Side-chain replacements in an antibody Fv against the terminase small subunit

The antibody covers a highly charged helix of the terminase small subunit with a phenylalanine and a leucine at its end, the acidic loop that follows, and part of a second helix bearing tyrosine, lysine and methionine. The structures are computed, and every effect on binding described here comes from a calculated interface score, not an experiment.

Target sequence: MTKTKKQIKMEKLKRELRFLIDEDNEIEVEKVDRYLNLVSIFYDLDKSIKDKGVMVETVNANQTFLKENPAVTAKTKVNASLLKLDVFFDKKREEYEAKMAKSNEIDEEDFT

Starting Fv: VH: EVQLVQSGAEVKKPGASVKVSCKASGYNVTYYPIHWVRQAPGQGLEWIGGIDPEDGPAIYRRKFQGRVTMTADTSTSTVYMELSSLRSEDTAVYYCARILPRRDSYWGQGTLVTVSS VL: DVQVTQSPSSLSASVGDRVTITCRSSQSLLSGYQLFYLSWYLHKPGKAPQLLIYEVSKRASGVPDRFSGSGSGTDFTLTISSLQPEDFATYYCMQQTPFSITFGQGTKVEIK

Co-folded model of the target and the binder:
């Protein structure tokens, strides 16, 4: 069975996020799982907008109206939640970079 | 306690295939990737690839791409590595291991695969 | 392609000696946002490899405190502060990224 481009992207993202966290810490693992779920939803909403457009036809009382595709508002809400979780993962990346830099090896006695 | 138990030694002829099993116990096998590492006689440790048993893609070292297939059967908590088109230089002890960058690792007991005429 | 080079290839030492093994990665931990961690393994004939150090400097469960790891960038060190008879083995550094594992070629430690 051939994997979709979305499935491949999601698998790579999972590997990168799991690499940054403490996998014994169930709260951190849950944040990865929630993040992946929200990203998957974001892509599905994006596909709905691409397929149907930002405005969709609605029939009510024998009339046809245009209204916003509900996926547009939902996508914005999902994106806001992703941005909040991005703070956590950005901090993990910064901690990795600080730990692996030689900044703590700068000799304070080099100042004259 | 986490254990990885591998299938027994194999003797194969050049050109054949071998499939080594690795049964996990003491944890849910779908939680973490399993890696395969080998050591040929007189040589160091060599990574072959890894698989995420929860239907994730296997990633193979380029050297083995096209000759190796890793699969998982989560119902039996077992992962497999199949190496095809065997050559004499594939003679080695093959290990499965649960290797994580920020945690302890767990290794199988090793499986000797001998490729000879 | 990541290369990991150990030095020395072998050494002889007496019980009680301080032993230092180095590992150099062709790829910096700080370069291009590529994530990796470095680990050290002990390997004896007929046994599975045993993790000594993970995340550059953290000792695995049950590993004596005479084993220590350090380093940053491309250069990493395993130190055995007082060599014991059971420390006769081949030692490997291992570089792990989200997508790959690379072992050094090994350092055989022989007791005089």
């Amino acid at each position: 069975m051939t994997k979709t481009k979305k499935q491949i992207k999601m698998e790579k993202l999972k590997r990168e996020l799991r690499f940054l966290i403490d996998e014994d810490n169930e709260i951190e693992v849950e944040k990865v799982d929630r993040y992946l779920n929200l990203v998957s939803i974001f892509y599905d909403l994006d596909k709905s907008i691409k397929d149907k457009g930002v405005m969709v036809e609605t029939v009510n009382a024998n009339q046809t109206f245009l209204k916003e595709n509900p996926a547009v508002t939902a996508k914005t809400k999902v994106n806001a939640s992703l941005l909040k979780l991005d703070v956590f993962f950005d901090k993990k990346r910064e901690e990795y970079e600080a730990k692996m830099a030689k900044s703590n090896e700068i000799d304070e006695e080099d100042f004259t | 306690e986490v254990q990885l138990v591998q299938s027994g030694a194999e003797v194969k002829k050049p050109g054949a295939s071998v499939k080594v099993s690795c049964k996990a116990s003491g944890y849910n096998v779908t939680y973490y990737p399993i890696h395969w590492v080998r050591q040929a006689p007189g040589q160091g440790l060599e990574w072959i690839g890894g698989i995420d048993p929860e239907d994730g893609p296997a990633i193979y070292r380029r050297k083995f791409q096209g000759r190796v297939t890793m699969t998982a059967d989560t119902s039996t908590s077992t992962v497999y590595m199949e190496l095809s088109s065997l050559r004499s230089e594939d003679t080695a002890v093959y290990y499965c291991a649960r290797i994580l960058p920020r945690r302890d690792s767990y290794w199988g007991q090793g499986t000797l695969v001998t490729v000879s005429s | 392609d990541v290369q990991v080079t150990q030095s020395p290839s072998s050494l002889s030492a007496s019980v009680g000696d301080r032993v230092t093994i180095t590992c150099r990665s062709s790829q910096s931990l700080l370069s291009g946002y590529q994530l990796f961690y470095l680990s050290w393994y002990l390997h004896k004939p007929g046994k599975a490899p045993q993790l000594l150090i993970y995340e550059v400097s953290k000792r695995a469960s049950g590993v004596p405190d005479r084993f220590s790891g350090s380093g940053s960038g491309t250069d990493f060190t395993l130190t055995i502060s007082s060599l014991q008879p059971e420390d006769f083995a081949t030692y490997y550094c291992m570089q792990q990224t989200p997508f790959s594992i690379t072992f050094g070629q090994g350092t055989k430690v022989e007791i005089k």

Numbering runs sequentially along each chain, not by an antibody scheme. Each candidate is made from and compared with the current lead, initially this Fv.

1. Serine goes in place of light-chain Thr97, a CDR-L3 residue that only grazes target Phe19. The candidate scores below the current lead. No reliable pose emerges, so the contacts cannot explain why losing one methyl group matters.

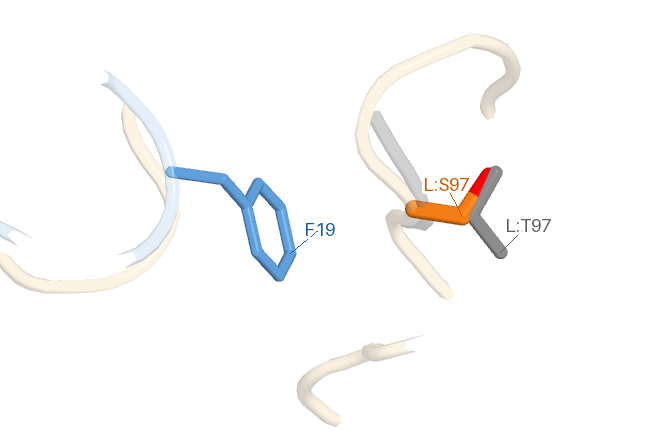
Serine (orange) in place of light-chain Thr97 (gray), with target Phe19 (blue). Dashes in these pictures mark polar contacts in a single prediction; the discussion ignores those that don't recur across predictions.

2. Arginine goes in place of heavy-chain Gly56 in CDR-H2, which has no consistent target contact. The replacement is predicted to be neutral. The arginine lies against target Lys14, where charge repulsion may cancel the added packing. Elsewhere, light-chain Gly71 and Ser72 gain hydrogen bonds to target Ser103 and Asn104, while light-chain Gln96 loses contact with target Phe19.

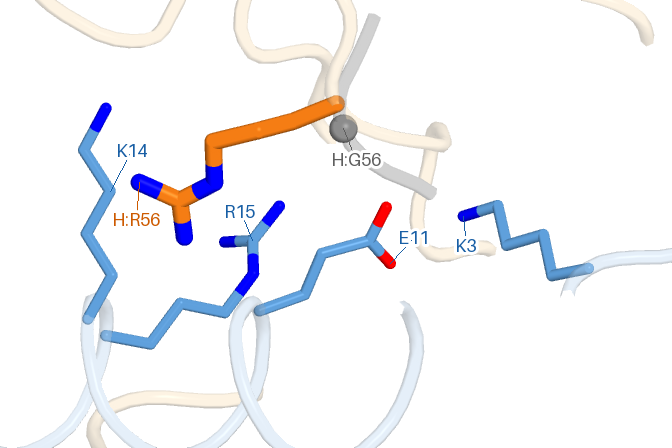
Arginine in place of heavy-chain Gly56, with target Lys3, Glu11, Lys14 and Arg15.

3. In CDR-L1, isoleucine takes the place of light-chain Leu30, which makes no lasting contact with the target. The score is essentially unchanged. Isoleucine finds no partner either, which probably explains the tolerance, although light-chain Gln96 again slips off target Phe19.

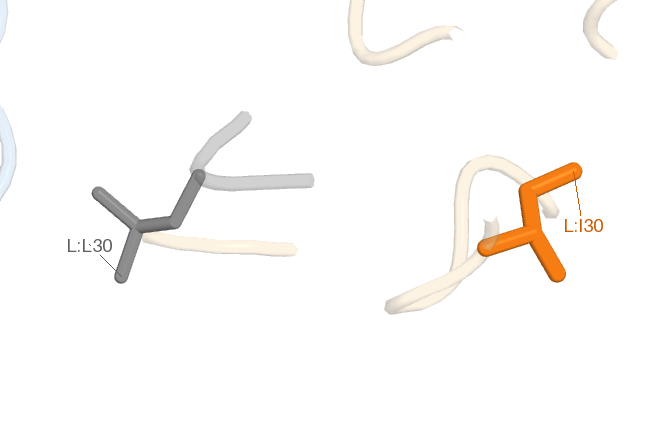
Isoleucine in place of light-chain Leu30, with the old binder overlaid on the new pose.

4. This candidate has tryptophan in place of light-chain Pro98, which rests against target Arg15, Glu16 and Phe19 from CDR-L3. The calculation strongly disfavors it. The pose is too uncertain to read, but the large indole may not fit where the compact proline sits.

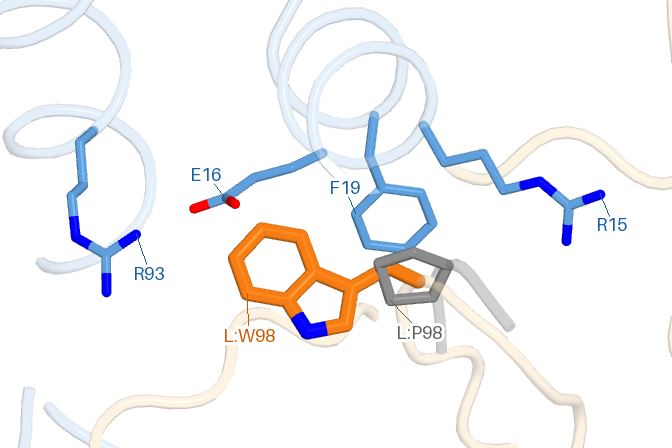
Tryptophan in place of light-chain Pro98, with target Arg15, Glu16, Phe19 and Arg93.

5. Isoleucine goes in place of the same light-chain Pro98, against the same stretch of target helix. It is predicted to be harmful. Again there is no trustworthy pose. Isoleucine costs less than tryptophan, which suggests that size matters, perhaps along with proline's restraint of the loop backbone.

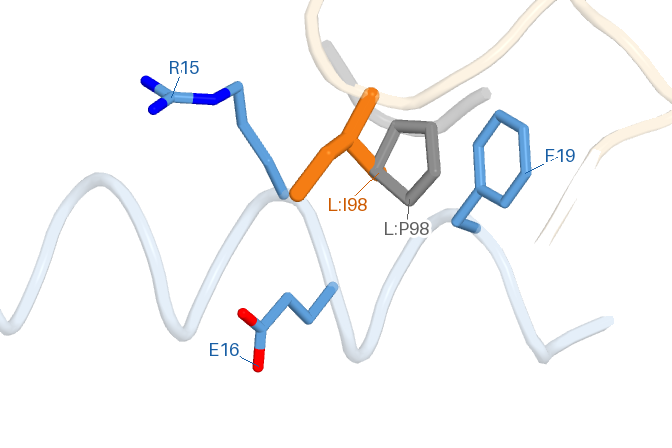
Isoleucine in place of light-chain Pro98, with target Arg15, Glu16 and Phe19.

6. Next is serine in place of heavy-chain Gly56, the CDR-H2 residue without a regular target partner. The candidate scores about level with the current lead. Serine does not engage the target either, and the position appears to accept both small and large side chains.

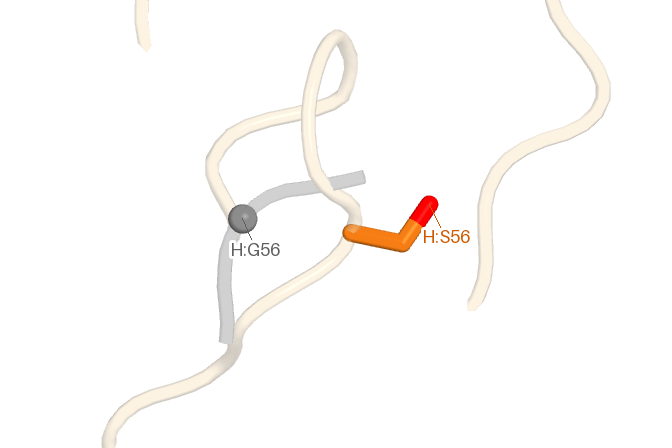
Serine in place of heavy-chain Gly56, with the old binder overlaid on the new pose.

7. Aspartate takes the place of light-chain Phe99 in CDR-L3, whose ring lies across target Lys12, Arg15 and Glu16. The calculation favors this candidate, and it becomes the current lead. The aspartate forms salt bridges with target Lys12 and Arg15. Pairing with two basic residues apparently outweighs both the nearby negative charge of target Glu16 and the loss of a backbone hydrogen bond from heavy-chain Pro57 to target Arg15.

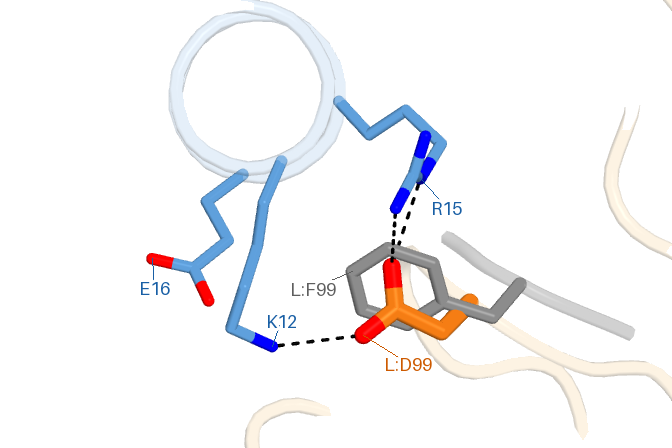
Aspartate in place of light-chain Phe99, with target Lys12, Arg15 and Glu16.

8. In CDR-H1, histidine goes in place of heavy-chain Tyr32, which leans on target Glu23. The change is predicted to be harmless, though it is not kept. Histidine preserves that contact, and heavy-chain Leu100 also reaches Glu23. One flat ring seems able to stand in for another.

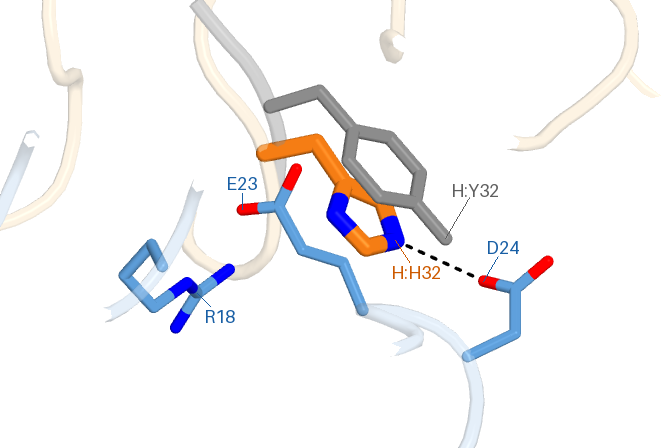
Histidine in place of heavy-chain Tyr32, with target Arg18, Glu23 and Asp24.

9. Tyrosine goes in place of light-chain Lys58, a CDR-L2 residue near the similarly charged target Lys99. The calculation shows no clear preference. Tyrosine removes the like-charge pairing and settles against Lys99, so the original repulsion may be weak, as is common for solvent-exposed lysines.

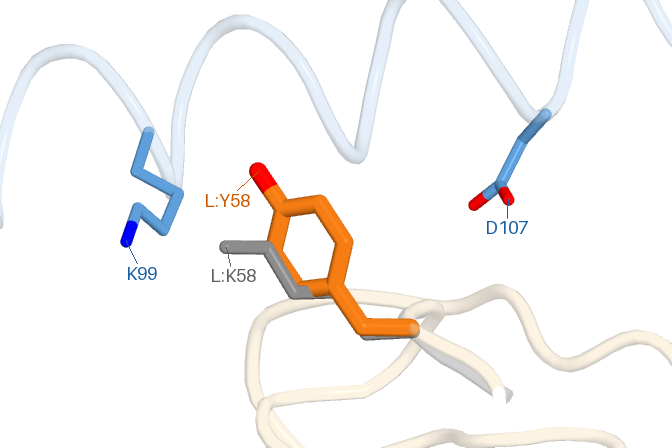
Tyrosine in place of light-chain Lys58, with target Lys99 and Asp107.

10. Arginine takes the place of heavy-chain Tyr31 in CDR-H1, whose backbone hydrogen-bonds to target Arg18. This candidate scores above the current lead and succeeds it. Arginine keeps that bond, adds another to the backbone of target Glu23, and forms a salt bridge with target Glu26. Its reach and hydrogen-bond donors likely suit this acidic patch well enough to offset sitting near the positive Arg18.

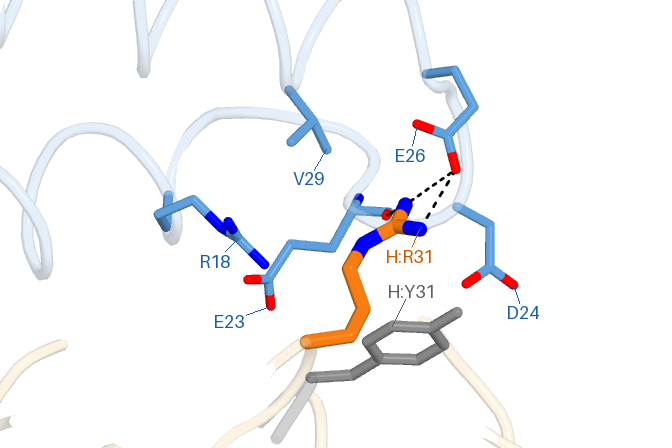
Arginine in place of heavy-chain Tyr31, with target Arg18, Glu23, Asp24, Glu26 and Val29.

11. In CDR-H3, serine goes in place of heavy-chain Arg103, which forms salt bridges with target Asp22 and Asp24 and presses against the latter. The candidate is far superior by the score and becomes the current lead. Serine hydrogen-bonds to Asp24. Heavy-chain Leu100 now meets target Glu23, light-chain Glu55 packs against target Lys99, and heavy-chain Arg102 is no longer near that lysine's charge, while light-chain Gln96 leaves target Phe19. Giving up salt bridges would ordinarily look costly, but the smaller residue may let the surrounding loops seat better.

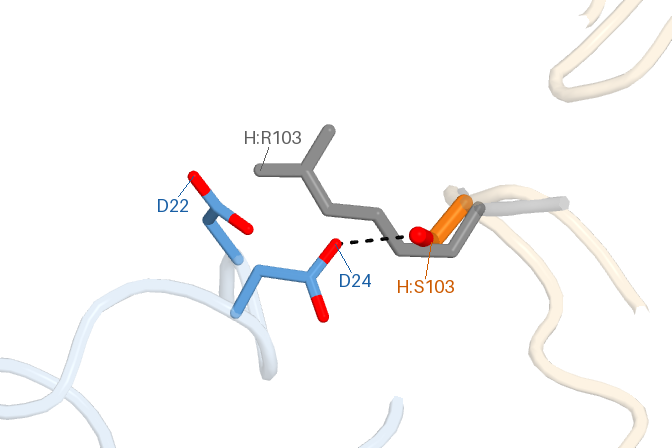
Serine in place of heavy-chain Arg103, with target Asp22 and Asp24.

12. Tyrosine goes in place of light-chain Leu30, which still lacks a persistent target contact. The predicted effect is neutral. Heavy-chain Asp55 gains a salt bridge to target Lys14, but the tyrosine itself stays unengaged. As with isoleucine, this suggests a position outside the working interface.

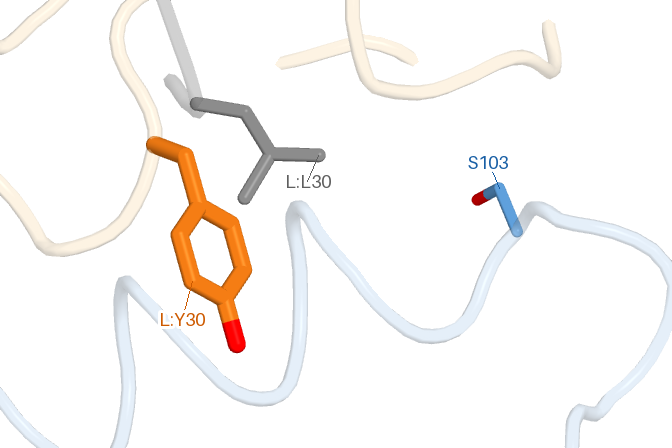
Tyrosine in place of light-chain Leu30, with target Ser103.

13. Glycine takes the place of heavy-chain Tyr32, which in the current lead both touches target Glu23 and hydrogen-bonds to target Asp24. The replacement is predicted to be deleterious. Glycine merely brushes target Arg18 and Glu23, and heavy-chain Arg31 loses its hydrogen bonds to both. Heavy-chain Arg98 gains a salt bridge to target Asp24 and light-chain Gln96 returns to target Phe19, evidently without compensating. Given the earlier tolerance of histidine, a ring here probably supplies packing and steadies the loop.

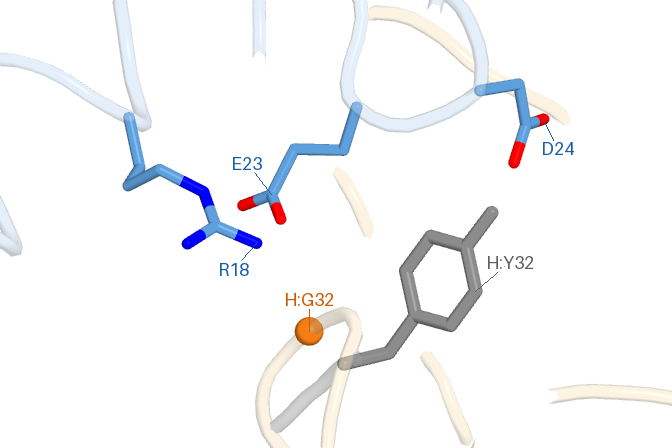
Glycine in place of heavy-chain Tyr32, with target Arg18, Glu23 and Asp24.

14. Threonine goes in place of heavy-chain Asp52, a CDR-H2 salt-bridge partner of target Lys14. The candidate scores about the same, and the current lead stays. Threonine makes no stable contact, but heavy-chain Asp55 takes over the salt bridge, which may cushion the loss. Meanwhile, heavy-chain Arg31 trades its bonds to target Glu23 and Glu26 for a salt bridge with target Asp33, and heavy-chain Tyr32 stops packing against Glu23.

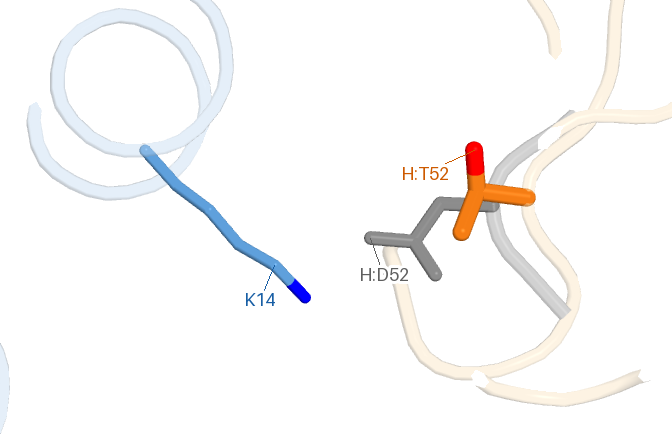
Threonine in place of heavy-chain Asp52, with target Lys14.

The best design overall is candidate 11, which scores far above the start. It carries aspartate in place of light-chain Phe99, arginine in place of heavy-chain Tyr31, and serine in place of heavy-chain Arg103.

Final Fv: VH: EVQLVQSGAEVKKPGASVKVSCKASGYNVTRYPIHWVRQAPGQGLEWIGGIDPEDGPAIYRRKFQGRVTMTADTSTSTVYMELSSLRSEDTAVYYCARILPRSDSYWGQGTLVTVSS VL: DVQVTQSPSSLSASVGDRVTITCRSSQSLLSGYQLFYLSWYLHKPGKAPQLLIYEVSKRASGVPDRFSGSGSGTDFTLTISSLQPEDFATYYCMQQTPDSITFGQGTKVEIK

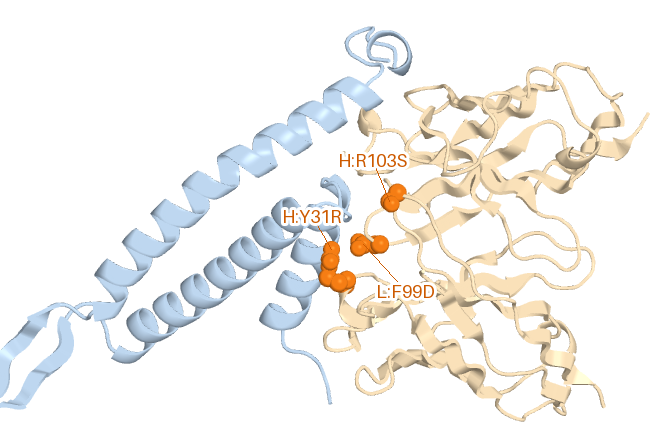
The final complex, with the target pale blue, the binder pale orange, and side chains that differ from the start as orange spheres.

So what does this target want? The predictions favor charges matched to the local surface: light-chain Asp99 for target Lys12 and Arg15, and heavy-chain Arg31 for target Glu26. Heavy-chain Asp52 and Glu54 pair with target Lys14, although Asp52 is replaceable. At the acidic loop, the calculation prefers a small hydrogen-bonding serine to arginine at heavy-chain position 103, and a ring at heavy-chain position 32.

The modelled hydrophobic contacts center on target Phe19, Tyr96 and Met100, covered collectively by heavy-chain Pro101 and light-chain Leu35, Phe36, Tyr37 and Pro98, though only Pro98 is varied here. The predictions argue against bulkier residues at light-chain Pro98, serine at light-chain Thr97, and glycine at heavy-chain Tyr32. They show little to gain from the replacements tried at heavy-chain Gly56 or light-chain Leu30 and Lys58.